Mutating an antibody Fv against an Archaeoglobales DUF5619 protein

The target was a DUF5619 domain-containing protein from Archaeoglobales.

Target sequence: MEVEVKIKDYEIDFEKATSLANSIASNFGEAMLLSWCDYKRGVRNPDVECCGENSWEIYAKNRGGNLKIKINEDYAFMFRIQ

Starting Fv, numbered sequentially along each chain: VH: QVQLQESGPGLVKPSETLSLTCTVSGGSMSSRRQYWGWIRQPPGKGLEWIGSIYTVGLPFYNPSLKSRVTISVDTSKNQFSLKMNSMTAADTAVYYCARFTHLRVDDDDGSAAYAFDYWGQGTLVTVSS VL: QSALTQPPSVSGAPGQRVAISCTGSSALIGDANDVHWYQQLPRTAPKLLIYGNKYRPSGVPDRFSGSQSGTSASLVITGLQPEDEADYFCQSEDLSLQVTVFGTGTKVTVL

In silico complex, binder last:
Amino acid sequence: MEVEVKIKDYEIDFEKATSLANSIASNFGEAMLLSWCDYKRGVRNPDVECCGENSWEIYAKNRGGNLKIKINEDYAFMFRIQ
Amino acid sequence: QVQLQESGPGLVKPSETLSLTCTVSGGSMSSRRQYWGWIRQPPGKGLEWIGSIYTVGLPFYNPSLKSRVTISVDTSKNQFSLKMNSMTAADTAVYYCARFTHLRVDDDDGSAAYAFDYWGQGTLVTVSS
Amino acid sequence: QSALTQPPSVSGAPGQRVAISCTGSSALIGDANDVHWYQQLPRTAPKLLIYGNKYRPSGVPDRFSGSQSGTSASLVITGLQPEDEADYFCQSEDLSLQVTVFGTGTKVTVL
């Protein structure tokens, strides 16, 4: 499942994006954030050598990640919803 | 081998600002898989995470301290810094800098673990009235 | 709020086994969270002892082992040595809050 959020005329930062993603995810069940990517800064958690720039997604999917929330083209968050 | 060293004043007056610097040697701060943390320990007490920063300048702060803490990084000097405003006697502690990095694990692809693998020796900061 | 709880102290005789628990919410300890352990010898900086629940960095003796089950993690020291007398801290992250949390700490005494 994927949710895409487009915010116009407002520069959302990472902290607010995280809060928004958590709020959205909580509407689908018991949510656990597994991984994230900050495309603006080119950092991700986790950043795993084996799997390139998508390593944070592969990590989450291998651990039951089933919800991706994208905020503009700037941030993305992988959740497990139970 | 990576080494971290804290530097700054050992004595701070109440209400003033603490400024500490951590110098990284034996390696660089260029990896995006690492971020740099400040941790403190009041005498005889446990460890308290203050905050961390990725090399690219993305910081994270302990919510209880966030209003008075700023962490910054200067990669040209291999340094990162802590500023803490409005110091009180409760802020008397040993202040550590540490590297937080992805550590390799022997699991399947996409395995990851982040931990503080290198610590500075710590610097005692006393807030005296 | 976000906390990792450890027993304040444990003790054992040389050669014995001791175990240190670390308990927290499912946001801090679970099948998707990693727990790390640090050893702090008297008047020294903490040192990474176990990472990713169970892995030892190079130079850490195999008498130290870690595990995680449910919302609890455990550090086990077998063949307890006098030099193991130290404080031990667990650590995890709450990724939703973007915070790092250290456990309350456990003093190991070698009798």

All structures and binding effects described here were computed, and none was checked by experiment.

Round 1. Heavy Arg32Trp/Gly110Tyr ranked about level with the starting design. In CDR-H1, the tryptophan stayed against target Asp47, giving up the arginine's salt bridge to it but also removing a positive charge near target Arg44. In CDR-H3, the tyrosine reached target Cys51, Ser55 and Ile58, whereas glycine had only grazed the surface. Gains and losses may have cancelled, and neither mutation was kept.

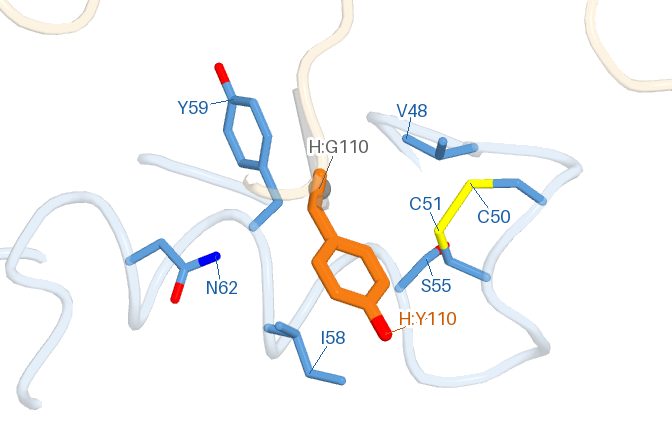
Heavy Gly110Tyr near target Cys51, Ser55 and Ile58, with the old side chain in gray, the new one in orange and target residues in blue. Dashes in these pictures mark polar contacts in a single prediction; the discussion ignores those that don't recur across predictions.

Round 2. With heavy Leu58Val/Phe60His and light Leu95Ile, predicted affinity fell sharply. The original residues had all touched target Trp36, with the heavy pair also covering target Phe14 and the light leucine meeting target Leu33 and Leu34. The variant could not be placed reliably on the target, so damage to this hydrophobic cluster was only a plausible explanation.

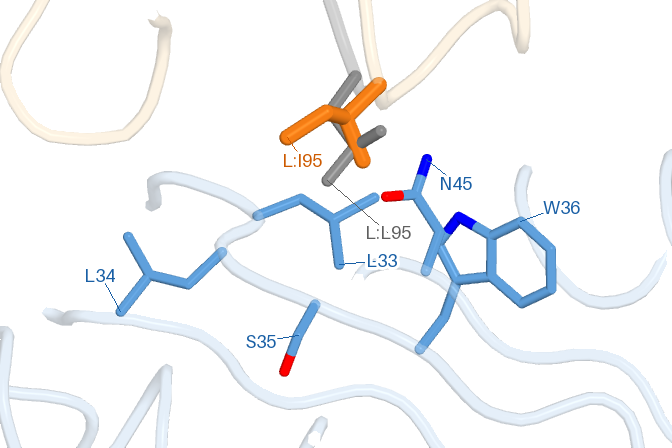
Light Leu95Ile beside target Leu33, Leu34 and Trp36.

Round 3. Heavy Leu58Gln, alone, was expected to give a much weaker binder. This CDR-H2 leucine had rested against target Phe14, Trp36 and Arg41. Glutamine hydrogen-bonded to the arginine but left both aromatic rings, suggesting that a polar bond was a poor exchange for nonpolar packing here.

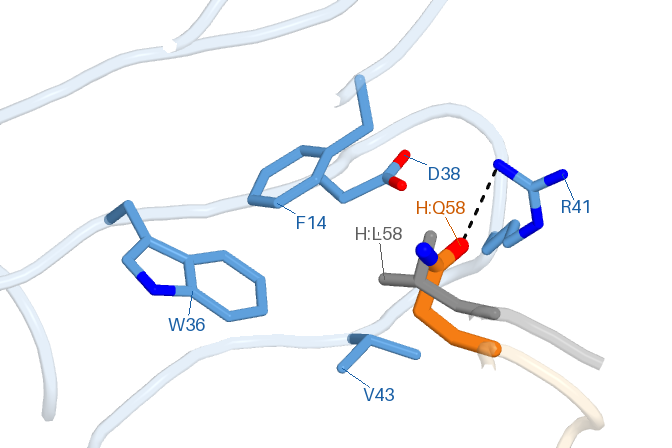
Heavy Leu58Gln among target Phe14, Trp36 and Arg41.

Round 4. Light Ser26Arg left predicted affinity essentially unchanged and was not adopted. The CDR-L1 serine had only brushed target Met32, while arginine formed a salt bridge with target Glu30. Charge pairs at the edge of an interface often barely repay the cost of shedding water, which may have applied here.

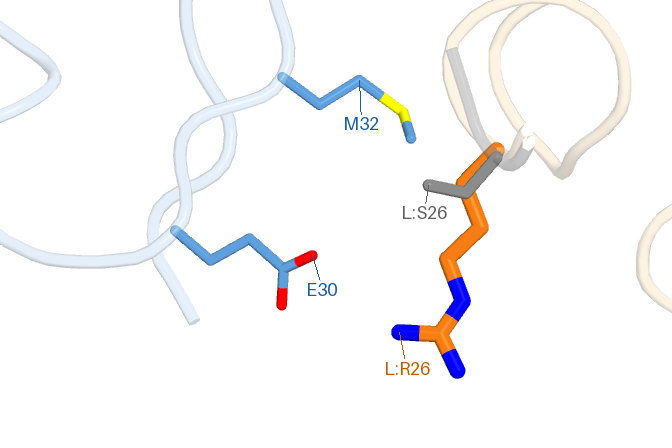
Light Ser26Arg with target Glu30 and Met32.

Round 5. Heavy Leu58Ile ranked far worse than the starting design. Isoleucine lay against target Arg41 and Val43 but lost target Phe14 and Trp36, and neighboring heavy Tyr54 and Val56 lost packing too. Because the two isomers are similarly hydrophobic, the likely problem was shape: isoleucine branches closer to the backbone.

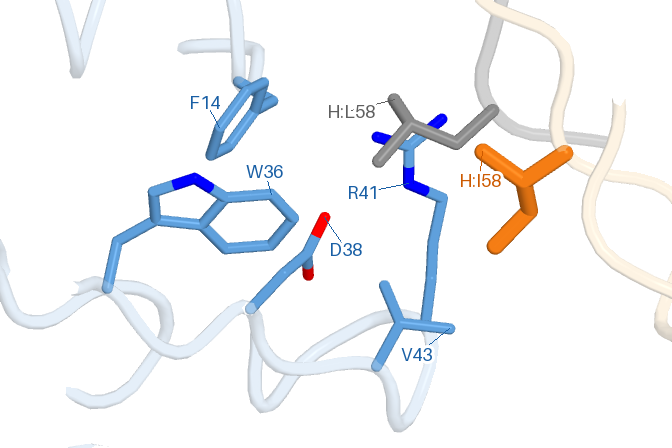
Heavy Leu58Ile with target Phe14, Trp36, Arg41 and Val43.

Round 6. Heavy Phe60Val was computed to be unfavorable. The CDR-H2 phenylalanine had met target Phe14 and Trp36, whereas valine made no lasting contact. It was probably too short to reach those rings.

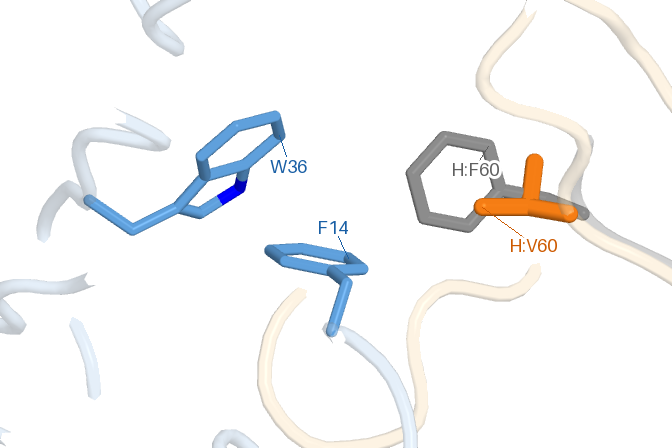
Heavy Phe60Val opposite target Phe14 and Trp36.

Round 7. Heavy Arg32Tyr/Leu58Gln with light Leu95Asn underperformed badly in silico. The mutations removed the charge that had paired with target Asp47 and put polar amides in place of the leucines flanking target Trp36. No dependable binding geometry emerged, so new contacts could not be read, though heavy Leu58Gln had already been very costly by itself.

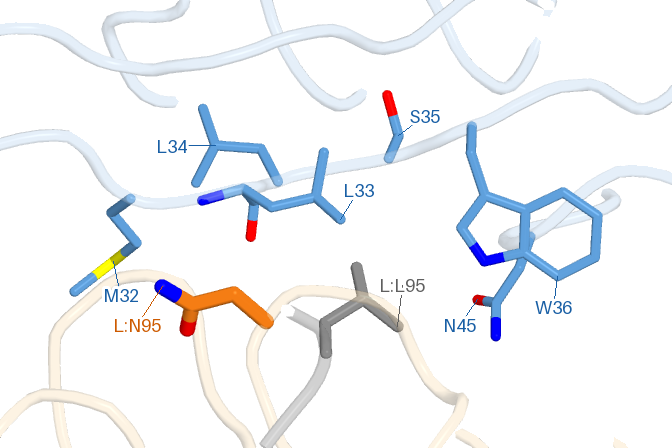
Light Leu95Asn, overlaid on the earlier design's pose, near target Leu33, Leu34 and Trp36.

Round 8. Heavy Val56Asp/Leu58Met with light Ser96His ranked far worse. The aspartate exchanged valine's packing for a salt bridge to target Arg41. In CDR-L3, histidine kept serine's backbone hydrogen bond to target Asn22 and added bonds to that residue and the target Leu33 backbone. However, heavy Met58, heavy Phe60 and light Leu95 all lacked contact with target Trp36, a loss that probably outweighed the polar gains.

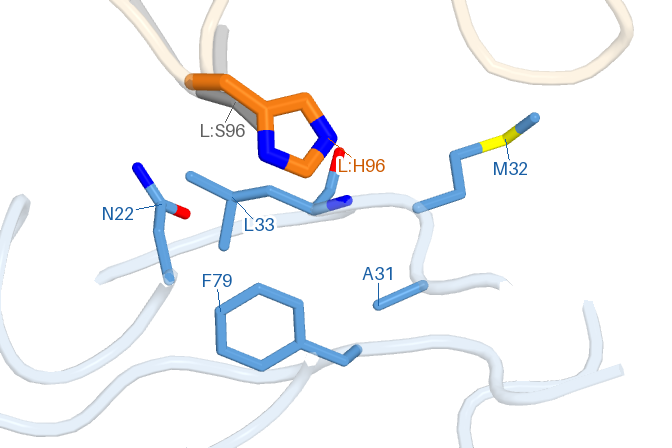
Light Ser96His beside target Asn22, Met32 and Leu33.

Round 9. Light Gly30Asn raised predicted affinity, and this variant replaced the start as the best design so far. Glycine had made no steady contact, while asparagine settled against target Met32, plausibly giving CDR-L1 a useful extra foothold. Elsewhere, heavy Ser111 gained a hydrogen bond to target Arg63.

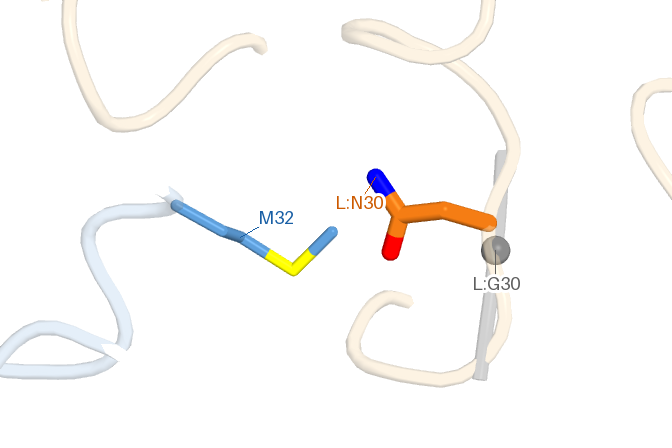
Light Gly30Asn next to target Met32.

Round 10. Heavy Arg32Asn/Tyr54Thr with light Asp31Gly was expected to be a weaker binder than the best design so far. Asparagine preserved the arginine's hydrogen bond to the target Gly42 backbone. Threonine, though, lost the tyrosine's contact with target Trp36, and glycine lost the aspartate's salt bridge to target Arg80. Either loss could have contributed.

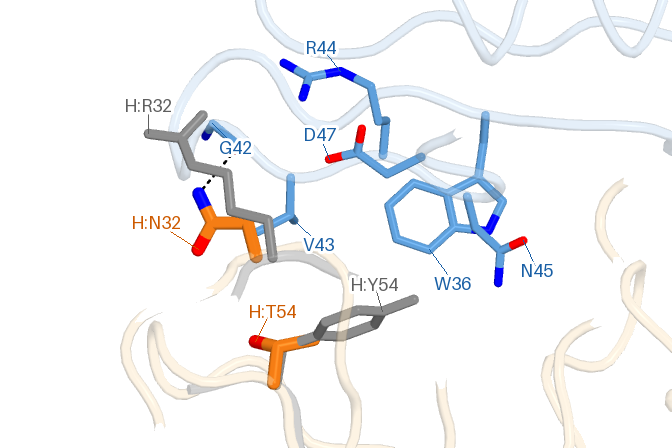
Heavy Arg32Asn/Tyr54Thr with target Trp36, Gly42 and Arg44.

Round 11. Heavy Leu58Tyr with light Asn30Gly brought a steep fall in predicted affinity. The light mutation undid round 9 and its contact with target Met32. The tyrosine retained target Phe14 and Arg41 and hydrogen-bonded to target Asp38, but it missed target Trp36, as glutamine, isoleucine and methionine had.

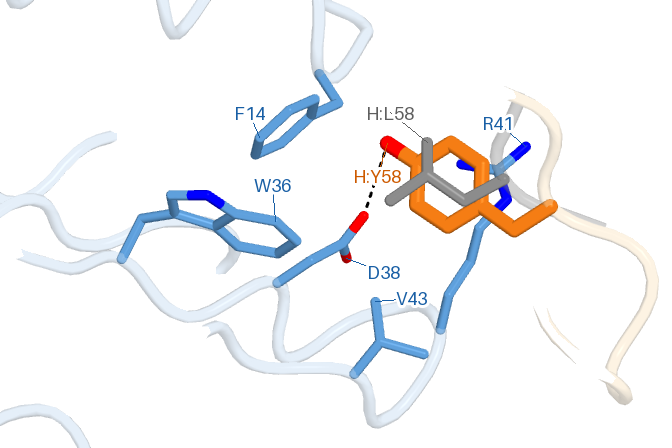
Heavy Leu58Tyr among target Phe14, Trp36, Asp38 and Arg41.

Round 12. Heavy Arg33Asp/Val56Leu with light Ala32Ser was computed to be strongly unfavorable. The arginine had lain against target Asp47 and Glu49, while aspartate hardly reached that acidic patch, perhaps because of repulsion. Leucine lost valine's fit against target Arg41 and Val43, and heavy Tyr54 came off target Trp36. The light serine made only glancing contacts, like the alanine before it.

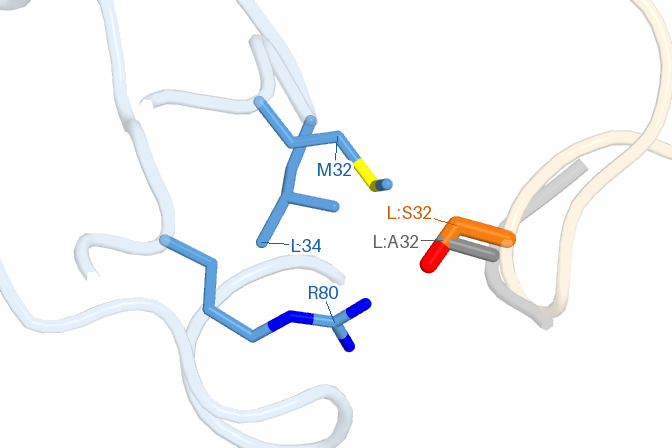
Light Ala32Ser near target Met32, Leu34 and Arg80.

Round 13. Heavy Asp109Pro/Tyr114Gln with light Ser96Asn outperformed the best design so far in silico, and all three were carried forward. Asparagine kept serine's backbone bond to target Asn22, added hydrogen bonds to that residue and the backbone of target Ala31 and Leu33, and nestled against target Met32 and Leu33. In CDR-H3, proline gave up a salt bridge to target Arg63, which heavy Asp108 took over, and glutamine lost the tyrosine's contacts with target Pro46 and Asp47. The asparagine's amide, both donor and acceptor, looked well suited to exposed backbone, but its contribution was not isolated.

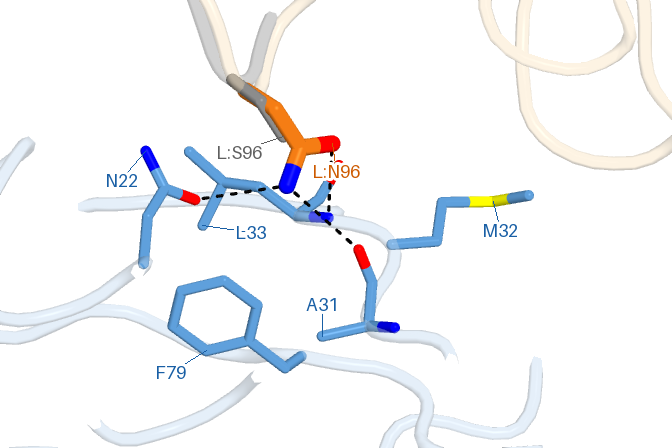
Light Ser96Asn with target Asn22, Ala31, Met32 and Leu33.

Round 14. Heavy Ala112Val was computed to be roughly neutral, so alanine stayed. Both side chains touched target Pro46, and valine traded target Tyr59 for target Val48, apparently an even exchange.

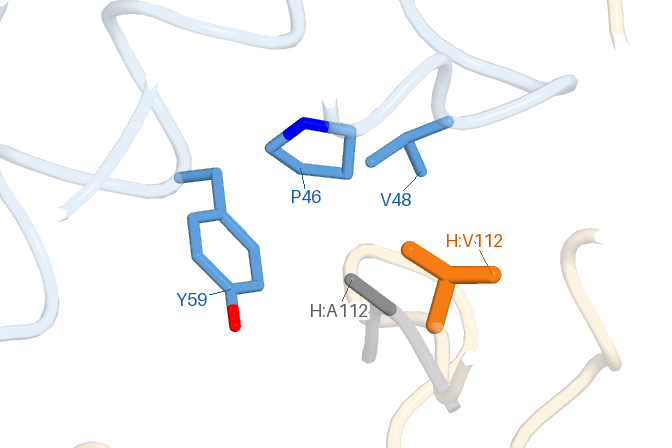
Heavy Ala112Val near target Pro46, Val48 and Tyr59.

Round 15. Heavy Tyr35Leu/Phe100Arg ranked better and became the best design so far. Neither old residue had steadily touched the target, and of the new ones only arginine skimmed target Asn45. Elsewhere, hydrogen bonds appeared from heavy Arg33 to the target Asp47 backbone and from the heavy Gly110 backbone to target Arg63, while light Leu95 lost its packing against target Leu33, Leu34 and Trp36. Direct contacts did not explain the gain, which may have come from loop rearrangement.

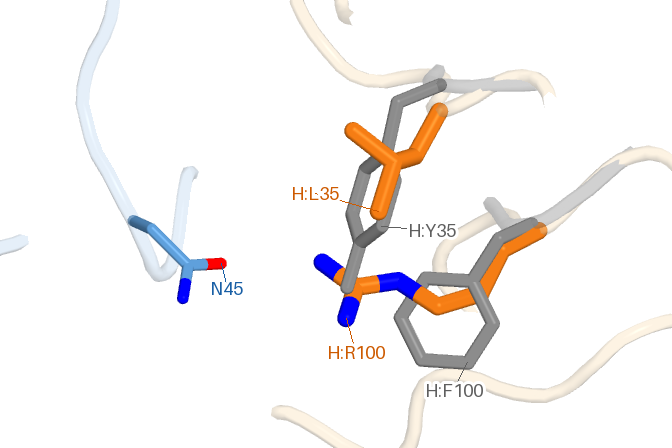
Heavy Tyr35Leu/Phe100Arg with target Asn45.

Round 16. Heavy Gln114Met made no appreciable difference to predicted affinity and was set aside. Methionine lost glutamine's hydrogen bond to target Asn45, but new packing elsewhere, including heavy His102 against target Pro46, may have compensated.

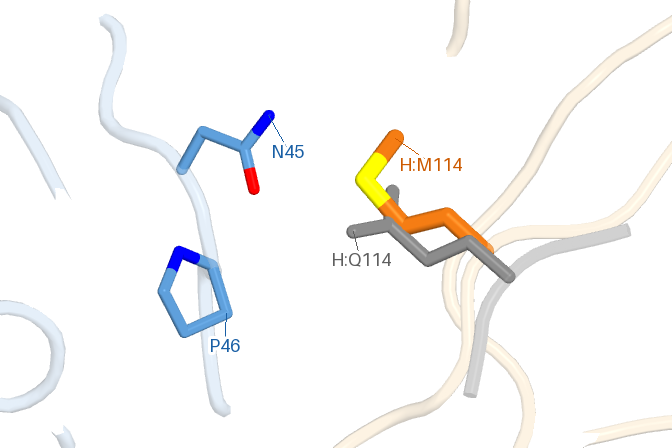
Heavy Gln114Met beside target Asn45 and Pro46.

The best design overall came from round 15 and ranked far better than the start, with a confidently predicted interface. It carried heavy Tyr35Leu/Phe100Arg/Asp109Pro/Tyr114Gln and light Gly30Asn/Ser96Asn.

Final sequence: VH: QVQLQESGPGLVKPSETLSLTCTVSGGSMSSRRQLWGWIRQPPGKGLEWIGSIYTVGLPFYNPSLKSRVTISVDTSKNQFSLKMNSMTAADTAVYYCARRTHLRVDDDPGSAAQAFDYWGQGTLVTVSS VL: QSALTQPPSVSGAPGQRVAISCTGSSALINDANDVHWYQQLPRTAPKLLIYGNKYRPSGVPDRFSGSQSGTSASLVITGLQPEDEADYFCQSEDLNLQVTVFGTGTKVTVL

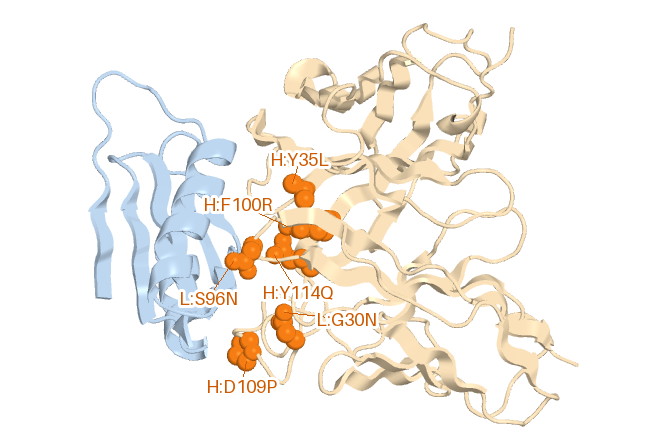
The final complex, with the target in pale blue, the binder in pale orange and side chains changed from the start as orange spheres.

The predictions favored a closely fitted hydrophobic core, with heavy Leu58 and Phe60 over target Phe14 and Trp36, flanked by aromatic heavy Tyr54 and compact heavy Val56. Around it, the best design kept complementary charges: heavy Arg33 by target Asp47 and Glu49, heavy Lys66 by target Glu15, and light Asp31 by target Arg80. Small amides suited the region around target Met32, with light Asn30 supported on its own and light Asn96 only as part of a group. Heavy Leu35 and Arg100 were likewise favored as a pair.

The changes to avoid, according to these predictions, were replacing heavy Leu58 even with a close relative, shrinking heavy Phe60, and probably placing an acid at heavy position 33. Extra bulk or salt bridges at the margins brought no reliable predicted gain, and new polar bonds did not make up for pulling CDR-H2 away from target Trp36.